The target is a metalloprotease from Nocardioidaceae bacterium.

Target sequence: MTDAGAGRRVRVVRSGGFAGMRLERELDLDQLDNTDAESWRRLIDSPAVQEPARVERPHPDGFSYRVVSDADGVDVTLPEQQLGAEDRSLLERALRPGPPETS

Starting minibinder sequence: SDMNKLPLQMTASGGVIINIVIEKLKKNVYNLEITIKGHVMPAKLTLKGGEIDLDVDAKTKIEKRLMKKFFDEIILVFKEVFKPELAAQ

Here is the predicted structure of the unmutated complex.
């Protein structure tokens, strides 16, 4: 491995709401500032991701977030109701149009 | 930083799938690529005054008909997608 800039990638998909809306973004966690990178590590290590609930609650007006990380062996879908405000804000920043948030 | 595109998919009336790729040019200004039934149309989206201004480069009669048919549904989806940016106006 000779590419020192290769990063850990996470794919985030938001589904739900009206019109079958689906937003998708792949992030390189190594390109985030340290605060957001730490927040992503905390999310991936959290019980919500490591011990996902069996009950799926897709509502027409609600969102669900799929988080996929091959490096961490993660592919989970989290209804927005299962997320704390900090985690939801992190996922929403990842899916805003334009470059990922740096603060 | 060069992976600045956000793919969006929506399902419109009649089960029609619309794919949109969003690329930010600068604050409140975005390039879009809108695909409906295989027709690919460039567009520009501007946020100002809490409103969405969507200018689609629909060249053919079919493209113009598709945009006329689905424009309002696309705007509603964009109001949700850009909700934080619009609230910050």
């Amino acid at each position: 491995m000779t590419d020192a800039g290769a990063g850990r990638r996470v794919r985030v998909v938001r589904s739900g709401g009206f019109a079958g809306m689906r937003l998708e973004r792949e992030l390189d966690l190594d390109q985030l500032d340290n605060t957001d990178a730490e927040s992503w590590r905390r999310l991936i290590d959290s019980p919500a991701v490591q011990e996902p609930a069996r009950v799926e609650r897709p509502h027409p007006d609600g969102f669900s977030y799929r988080v996929v990380s091959d490096a961490d062996g993660v592919d989970v879908t989290l209804p927005e109701q299962q997320l704390g405000a900090e985690d939801r804000s992190l996922l929403e920043r990842a899916l805003r149009p334009g470059p990922p948030e740096t603060s | 930083s060069d992976m600045n595109k956000l793919p969006l998919q929506m399902t419109a009336s009649g089960g029609v799938i619309i794919n949109i790729v969003i690329e930010k040019l600068k604050k409140n200004v975005y390039n879009l690529e809108i695909t409906i039934k295989g027709h690919v149309m460039p567009a520009k989206l501007t946020l100002k005054g809490g409103e969405i201004d969507l200018d689609v480069d629909a060249k053919t009669k079919i493209e113009k008909r598709l945009m006329k048919k689905f424009f309002d549904e696309i705007i509603l989806v964009f109001k949700e997608v850009f909700k934080p940016e619009l609230a910050a106006q």

Every structure here is a prediction, and every binding outcome is computed from those structures rather than measured.

The first variant makes the replacement Y30S in the binder's third strand, where Tyr30 rests against the target's Pro97. Computed binding goes down sharply relative to the starting design, which remains the incumbent. The variant cannot be placed on the target with any confidence, so there are no new contacts to describe. Aromatic rings pair well with proline, and serine is probably too small to cover Pro97 in the same way. Removing so large a side chain may also weaken the binder's own fold.

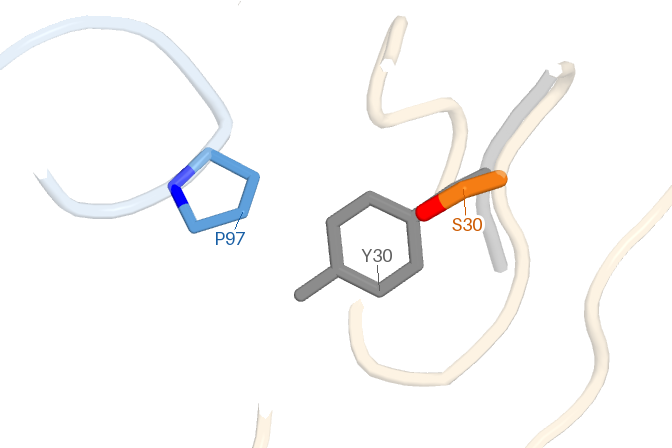
Y30S beside the target's Pro97, with the old side chain in gray, the new one in orange and target residues in blue. Dashes in these pictures mark polar contacts in a single prediction; the text follows the consensus of the predictions, so the two can differ.

K44R changes a residue in the binder's fourth strand, Lys44, that has no consistent contact with the target. Predicted binding is improved, and this variant becomes the incumbent. Arg44 also stays clear of the target, so the contacts do not explain the gain. The positive charge is preserved, and any benefit may lie within the binder itself.

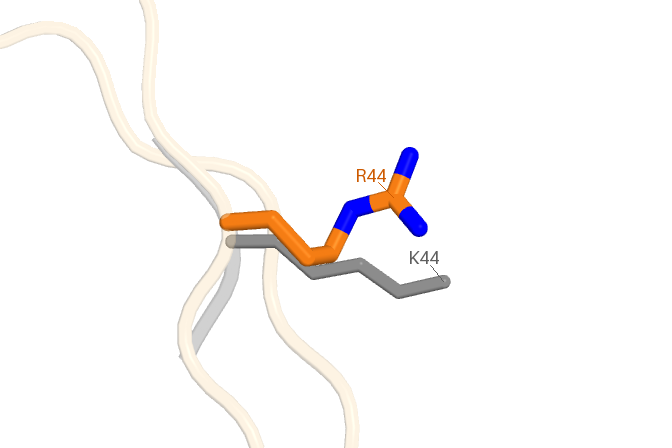
K44R, with no target residue near enough to be drawn.

In the binder's helix, V81M replaces a valine whose backbone forms a hydrogen bond to the target's Arg96. The predicted effect is negative, and Val81 stays. Met81 reaches the target's Leu23 and Pro97, and the binder's Leu6 picks up Arg96, but the hydrogen bond is gone. Leu6 also loses the target's Leu23, while the binder's Val77 and Glu80 both lose the target's Phe18. The longer side chain seems to gain its contacts by displacing its neighbors.

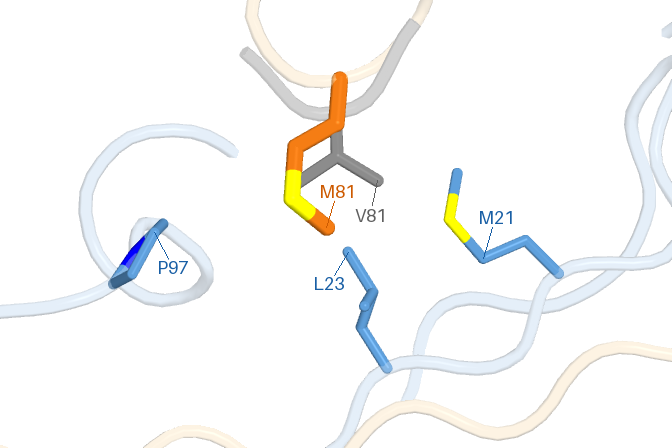
V81M among the target's Met21, Leu23 and Pro97.

The next variant combines I22L and V77F. The binder's Ile22, in the second strand, touches the target's Pro97, and its Val77, in the helix, lies against the target's Phe18 and Met21. This pair is strongly disfavored by the calculation and is dropped. No reliable model of the complex emerges. A phenyl ring may be too bulky for the space that valine fills, or leucine's different branching may disturb the packing near Pro97. Neither replacement is tested alone, so the loss cannot be assigned to one of them.

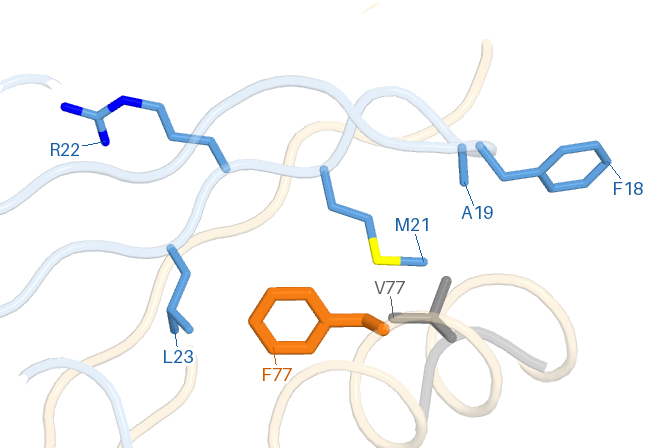
V77F near the target's Phe18, Ala19, Met21, Arg22 and Leu23.

Glu85, in the binder's helix, forms a salt bridge with the target's Arg96, and E85N exchanges it for asparagine. Predicted affinity falls, leaving the incumbent in place. Asn85 makes no lasting contact with the target. Elsewhere, the binder's Val81 gains the target's Leu23 and Pro97, and its Glu80 loses Phe18. The likely cost is the salt bridge, since asparagine is both shorter than glutamate and uncharged.

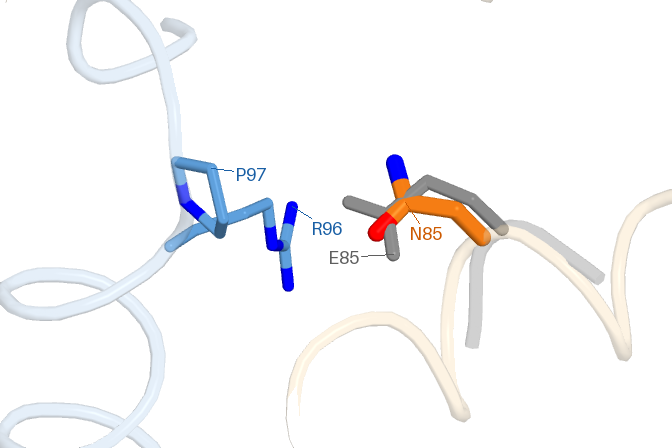
E85N with the target's Arg96 and Pro97.

Q9K falls in the binder's first strand, where Gln9 is hydrogen-bonded, backbone to backbone, with the target's Arg22. Computed binding goes down, and Gln9 is retained. Lys9 keeps the backbone bond, while the binder's Val81 gains the target's Pro97 and its Glu80 loses Phe18. Because the strand pairing survives, a plausible reason is that lysine brings a positive charge close to the already positive Arg22.

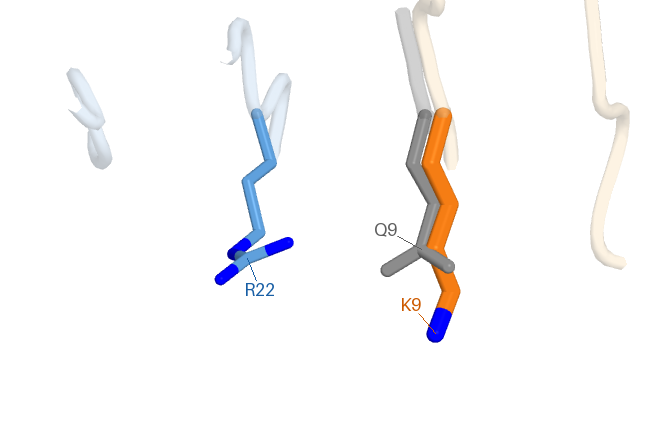
Q9K next to the target's Arg22.

Farther along that strand, T11E replaces a threonine whose backbone bonds to the backbone of the target's Ala19. Predicted binding is reduced, so the replacement is not kept. Glu11 makes the same bond and nothing else shifts, which leaves the loss unexplained by the contacts. Threonine's branched side chain favors an extended backbone, and it may hold this part of the strand in shape better than glutamate does.

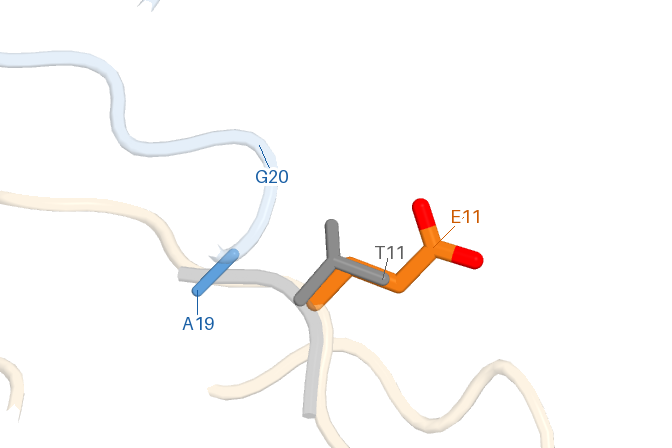
T11E beside the target's Ala19 and Gly20.

The replacement P7F is also in the binder's first strand, at a proline that shares a backbone hydrogen bond with the target's Glu24. Predicted affinity rises by a large margin, and the new incumbent carries both P7F and K44R. Phe7 keeps the bond to Glu24. The binder's Met3 now reaches the target's Asp28 and Gln31, although its Leu76 loses Phe18. Proline has a constrained backbone and no amide hydrogen, so it fits poorly in a paired strand. Replacing it probably lets the strand and the loop before it lie more closely along the target. Whether the aromatic ring itself matters is unclear, as no other residue is tried here.

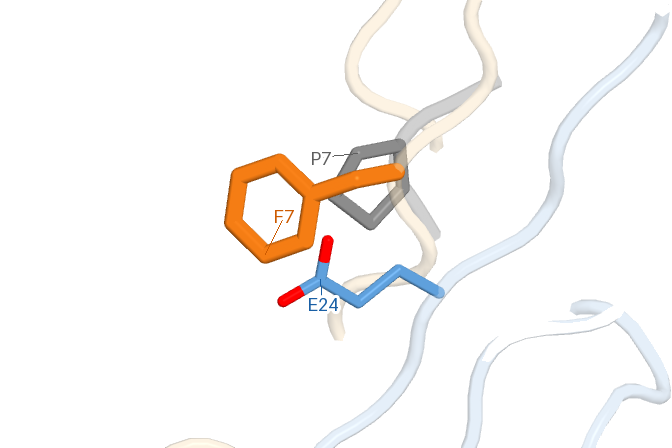
P7F alongside the target's Glu24.

In the binder's N-terminal loop, N4K replaces an asparagine that only grazes the target's Gly98 and Pro99. Predicted binding is essentially unchanged, and the incumbent stands. Lys4 brushes the target's Arg25 instead, and the binder's Leu76 regains Phe18. With such light contact either way, this position appears to contribute little.

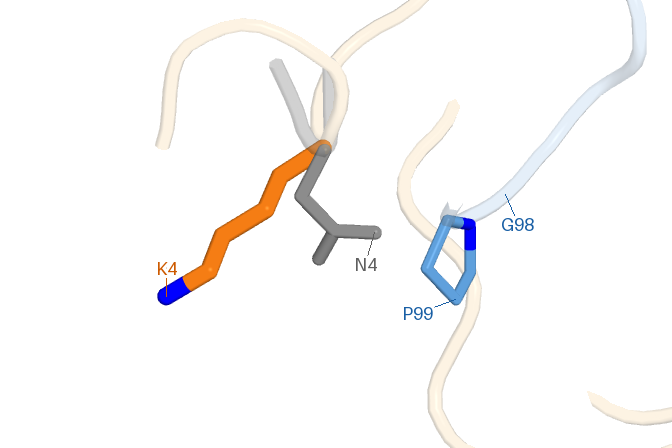
N4K near the target's Gly98 and Pro99.

E63Q removes the charge from Glu63, a residue of the binder's helix that does not regularly touch the target. The predicted effect is neutral, and the replacement is set aside. Gln63 is likewise out of contact. The binder's Asn4 settles against the target's Pro99 and its Met3 leaves Pro100, small shifts that suggest a mobile N-terminal loop.

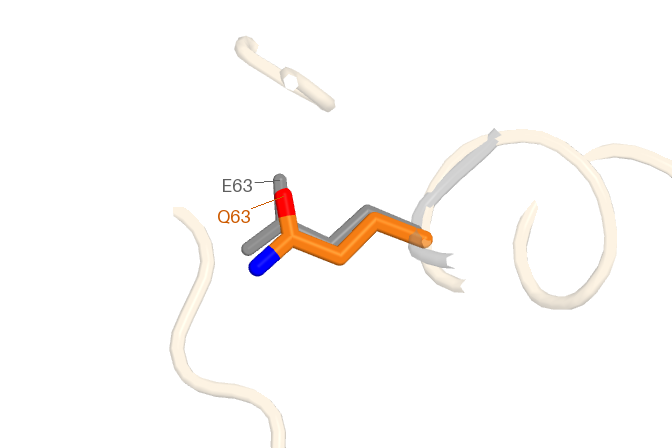
E63Q, which has no target residue close enough to show.

Leu8, in the binder's first strand, sits against the target's Met21 and Leu23, and L8N puts a polar amide there. Computed binding holds about level, so Leu8 remains. Asn8 still touches Leu23 and trades the Met21 contact for a hydrogen bond to the backbone of the target's Arg22. The binder's N-terminus rearranges as well: Ser1 bonds through its backbone to the target's Glu101, and Met3 moves from the target's Gln31 and Pro100 to Arg9 and Glu26. The binder's Lys24 loses the target's Gly98. The new hydrogen bonds may offset the lost hydrophobic contact.

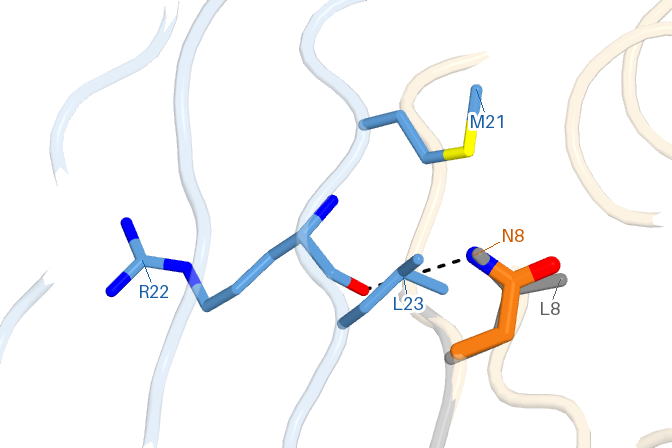
L8N with the target's Met21, Arg22 and Leu23.

L8D puts aspartate in place of the same leucine, again at the contact with the target's Met21 and Leu23. Here the predicted effect is strongly negative, and the incumbent is kept. The calculation finds no dependable arrangement of the two proteins. Aspartate is nearly the same size as the tolerated asparagine, which points to its charge as the problem. A carboxylate is costly to bury against nonpolar side chains, and it cannot donate a hydrogen bond to the target's backbone as an amide can.

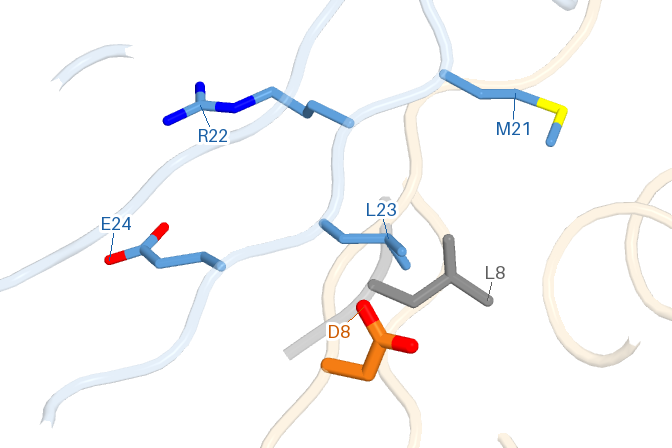
L8D near the target's Met21, Arg22, Leu23 and Glu24.

Another variant pairs N4K with E33Q. The binder's Asn4 lightly touches the target's Gly98 and Pro99, while its Glu33, in the third strand, has no regular partner on the target. Predicted affinity barely moves, and neither replacement is adopted. Lys4 skims Gly98, and Gln33 stays out of the interface. The binder's Leu76 regains the target's Phe18, and its Met3 loses Gln31 and Pro100. The result matches that of N4K alone, suggesting that the charge at position 33 matters little.

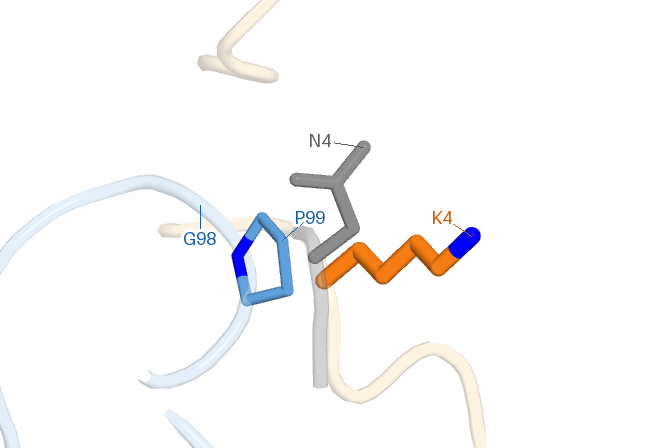
N4K, from the variant that also carries E33Q, beside the target's Gly98 and Pro99.

P84R replaces a proline in the binder's helix that leans on the target's Arg96. The calculation has no real preference, and Pro84 stays. Arg84 maintains the contact, though it brings like charges together. The binder's Met3 shifts from the target's Gln31 and Pro100 to Arg9 and Glu26, its Asn4 forms a backbone bond with Gly98, and its Lys24 loses Gly98. The site is probably exposed enough for water to soften the repulsion.

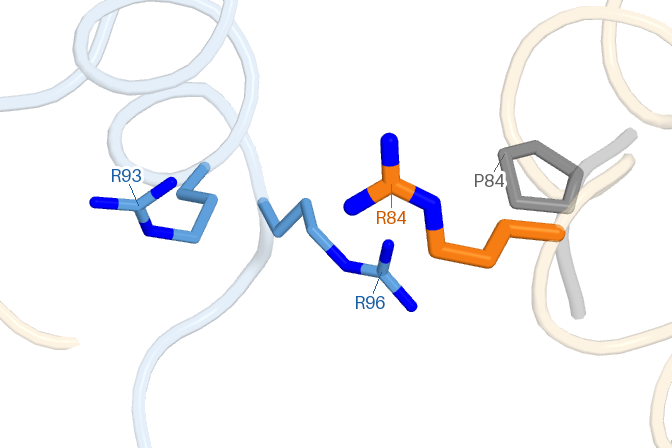
P84R near the target's Arg93 and Arg96.

N4K is then combined with E80A. The binder's Asn4 makes its faint contact with the target's Gly98 and Pro99, and its Glu80, in the helix, lies against the target's Phe18 and Met21. Computed binding goes up, and both replacements join K44R and P7F in the incumbent. Lys4 lightly touches the target's Arg25, Pro97 and Pro99. Ala80 keeps only the Phe18 contact, and the binder's Glu85 gains the target's Pro97. Since N4K alone is neutral, the gain probably depends on E80A, either by itself or together with Lys4. Alanine favors a helix and takes a negative charge away from a hydrophobic patch, and either effect could help.

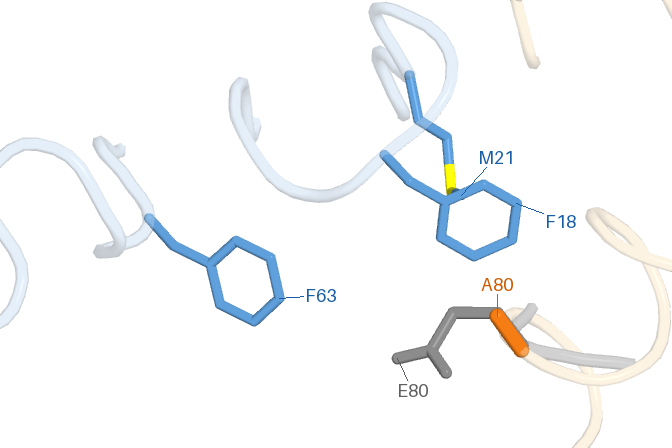
E80A with the target's Phe18, Met21 and Phe63.

S1W and L76V come together in the following variant. Ser1, at the binder's N-terminus, touches the target's Arg9, and Leu76, in the binder's helix, touches the target's Phe18. Predicted binding is reduced, and both are discarded. Trp1 finds no stable contact, whereas Val76 still reaches Phe18. The binder's Met3 loses the target's Gln31 and Pro100, and its Leu6 loses Arg25. Tryptophan may unsettle the N-terminal segment, or valine may suit the helix less well than leucine, but this variant cannot separate the two.

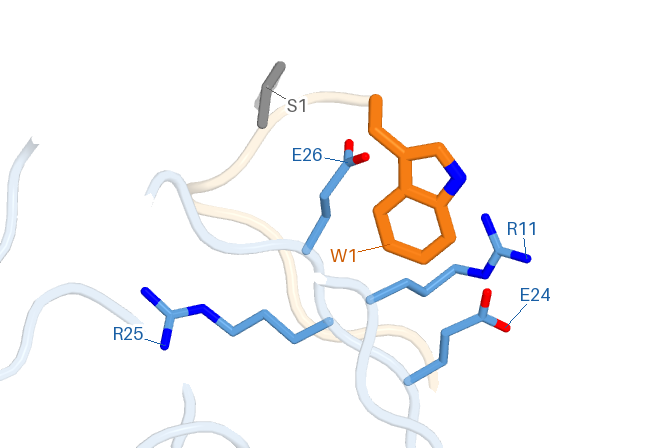
S1W, with the old binder laid onto the new pose, near the target's Arg11, Glu24, Arg25 and Glu26.

P84E puts a negative charge in place of the binder's Pro84, which rests on the target's Arg96. Predicted binding is about the same, and the incumbent does not change. Glu84 touches Arg96 without forming a salt bridge, and the binder's Leu6 loses the target's Pro97. As proline, arginine and glutamate all fare alike, this position seems largely indifferent to charge.

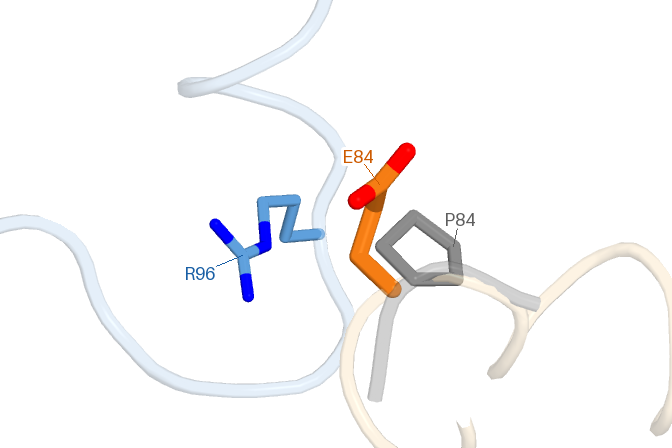
P84E beside the target's Arg96.

The best design overall carries N4K, P7F, K44R and E80A. Its predicted binding is greatly improved over that of the starting design, and its interface is modelled with confidence.

Final sequence: SDMKKLFLQMTASGGVIINIVIEKLKKNVYNLEITIKGHVMPARLTLKGGEIDLDVDAKTKIEKRLMKKFFDEIILVFKAVFKPELAAQ

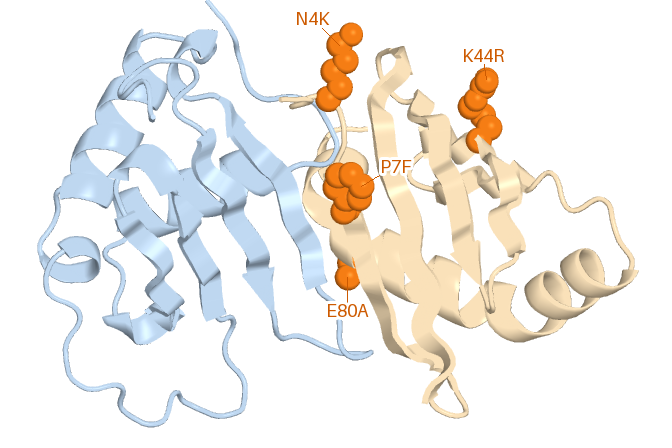
The whole final complex, with the target in pale blue, the binder in pale orange and the side chains that differ from the start as orange spheres.

Against this target, the predictions favor a binder strand that pairs backbone to backbone with the target's Ala19, Arg22 and Glu24, through binder positions 11, 9 and 7. They prefer phenylalanine to proline at 7, glutamine to lysine at 9 and threonine to glutamate at 11. Beside this strand, the target's Phe18, Met21 and Leu23 form a hydrophobic patch that suits uncharged side chains of modest size, namely the binder's Leu6, Leu8, Leu76, Val77, Ala80 and Val81. Asparagine is tolerated at 8, but aspartate there and methionine at 81 are disfavored, as are the pairs I22L with V77F and S1W with L76V.

On the target's C-terminal loop, the favored design covers Pro97 with the binder's aromatic Tyr30 and Phe82, and meets Arg96 with a salt bridge from Glu85. The predictions argue against shrinking Tyr30 to serine or giving up that bridge. The binder's Met3 extends the interface toward the target's Leu27, Asp28, Gln31 and Leu32, though its partners can shift with little computed effect. Binder positions 4, 33, 63 and 84 tolerate the replacements tried, and arginine is favored over lysine at 44 for reasons the interface does not reveal.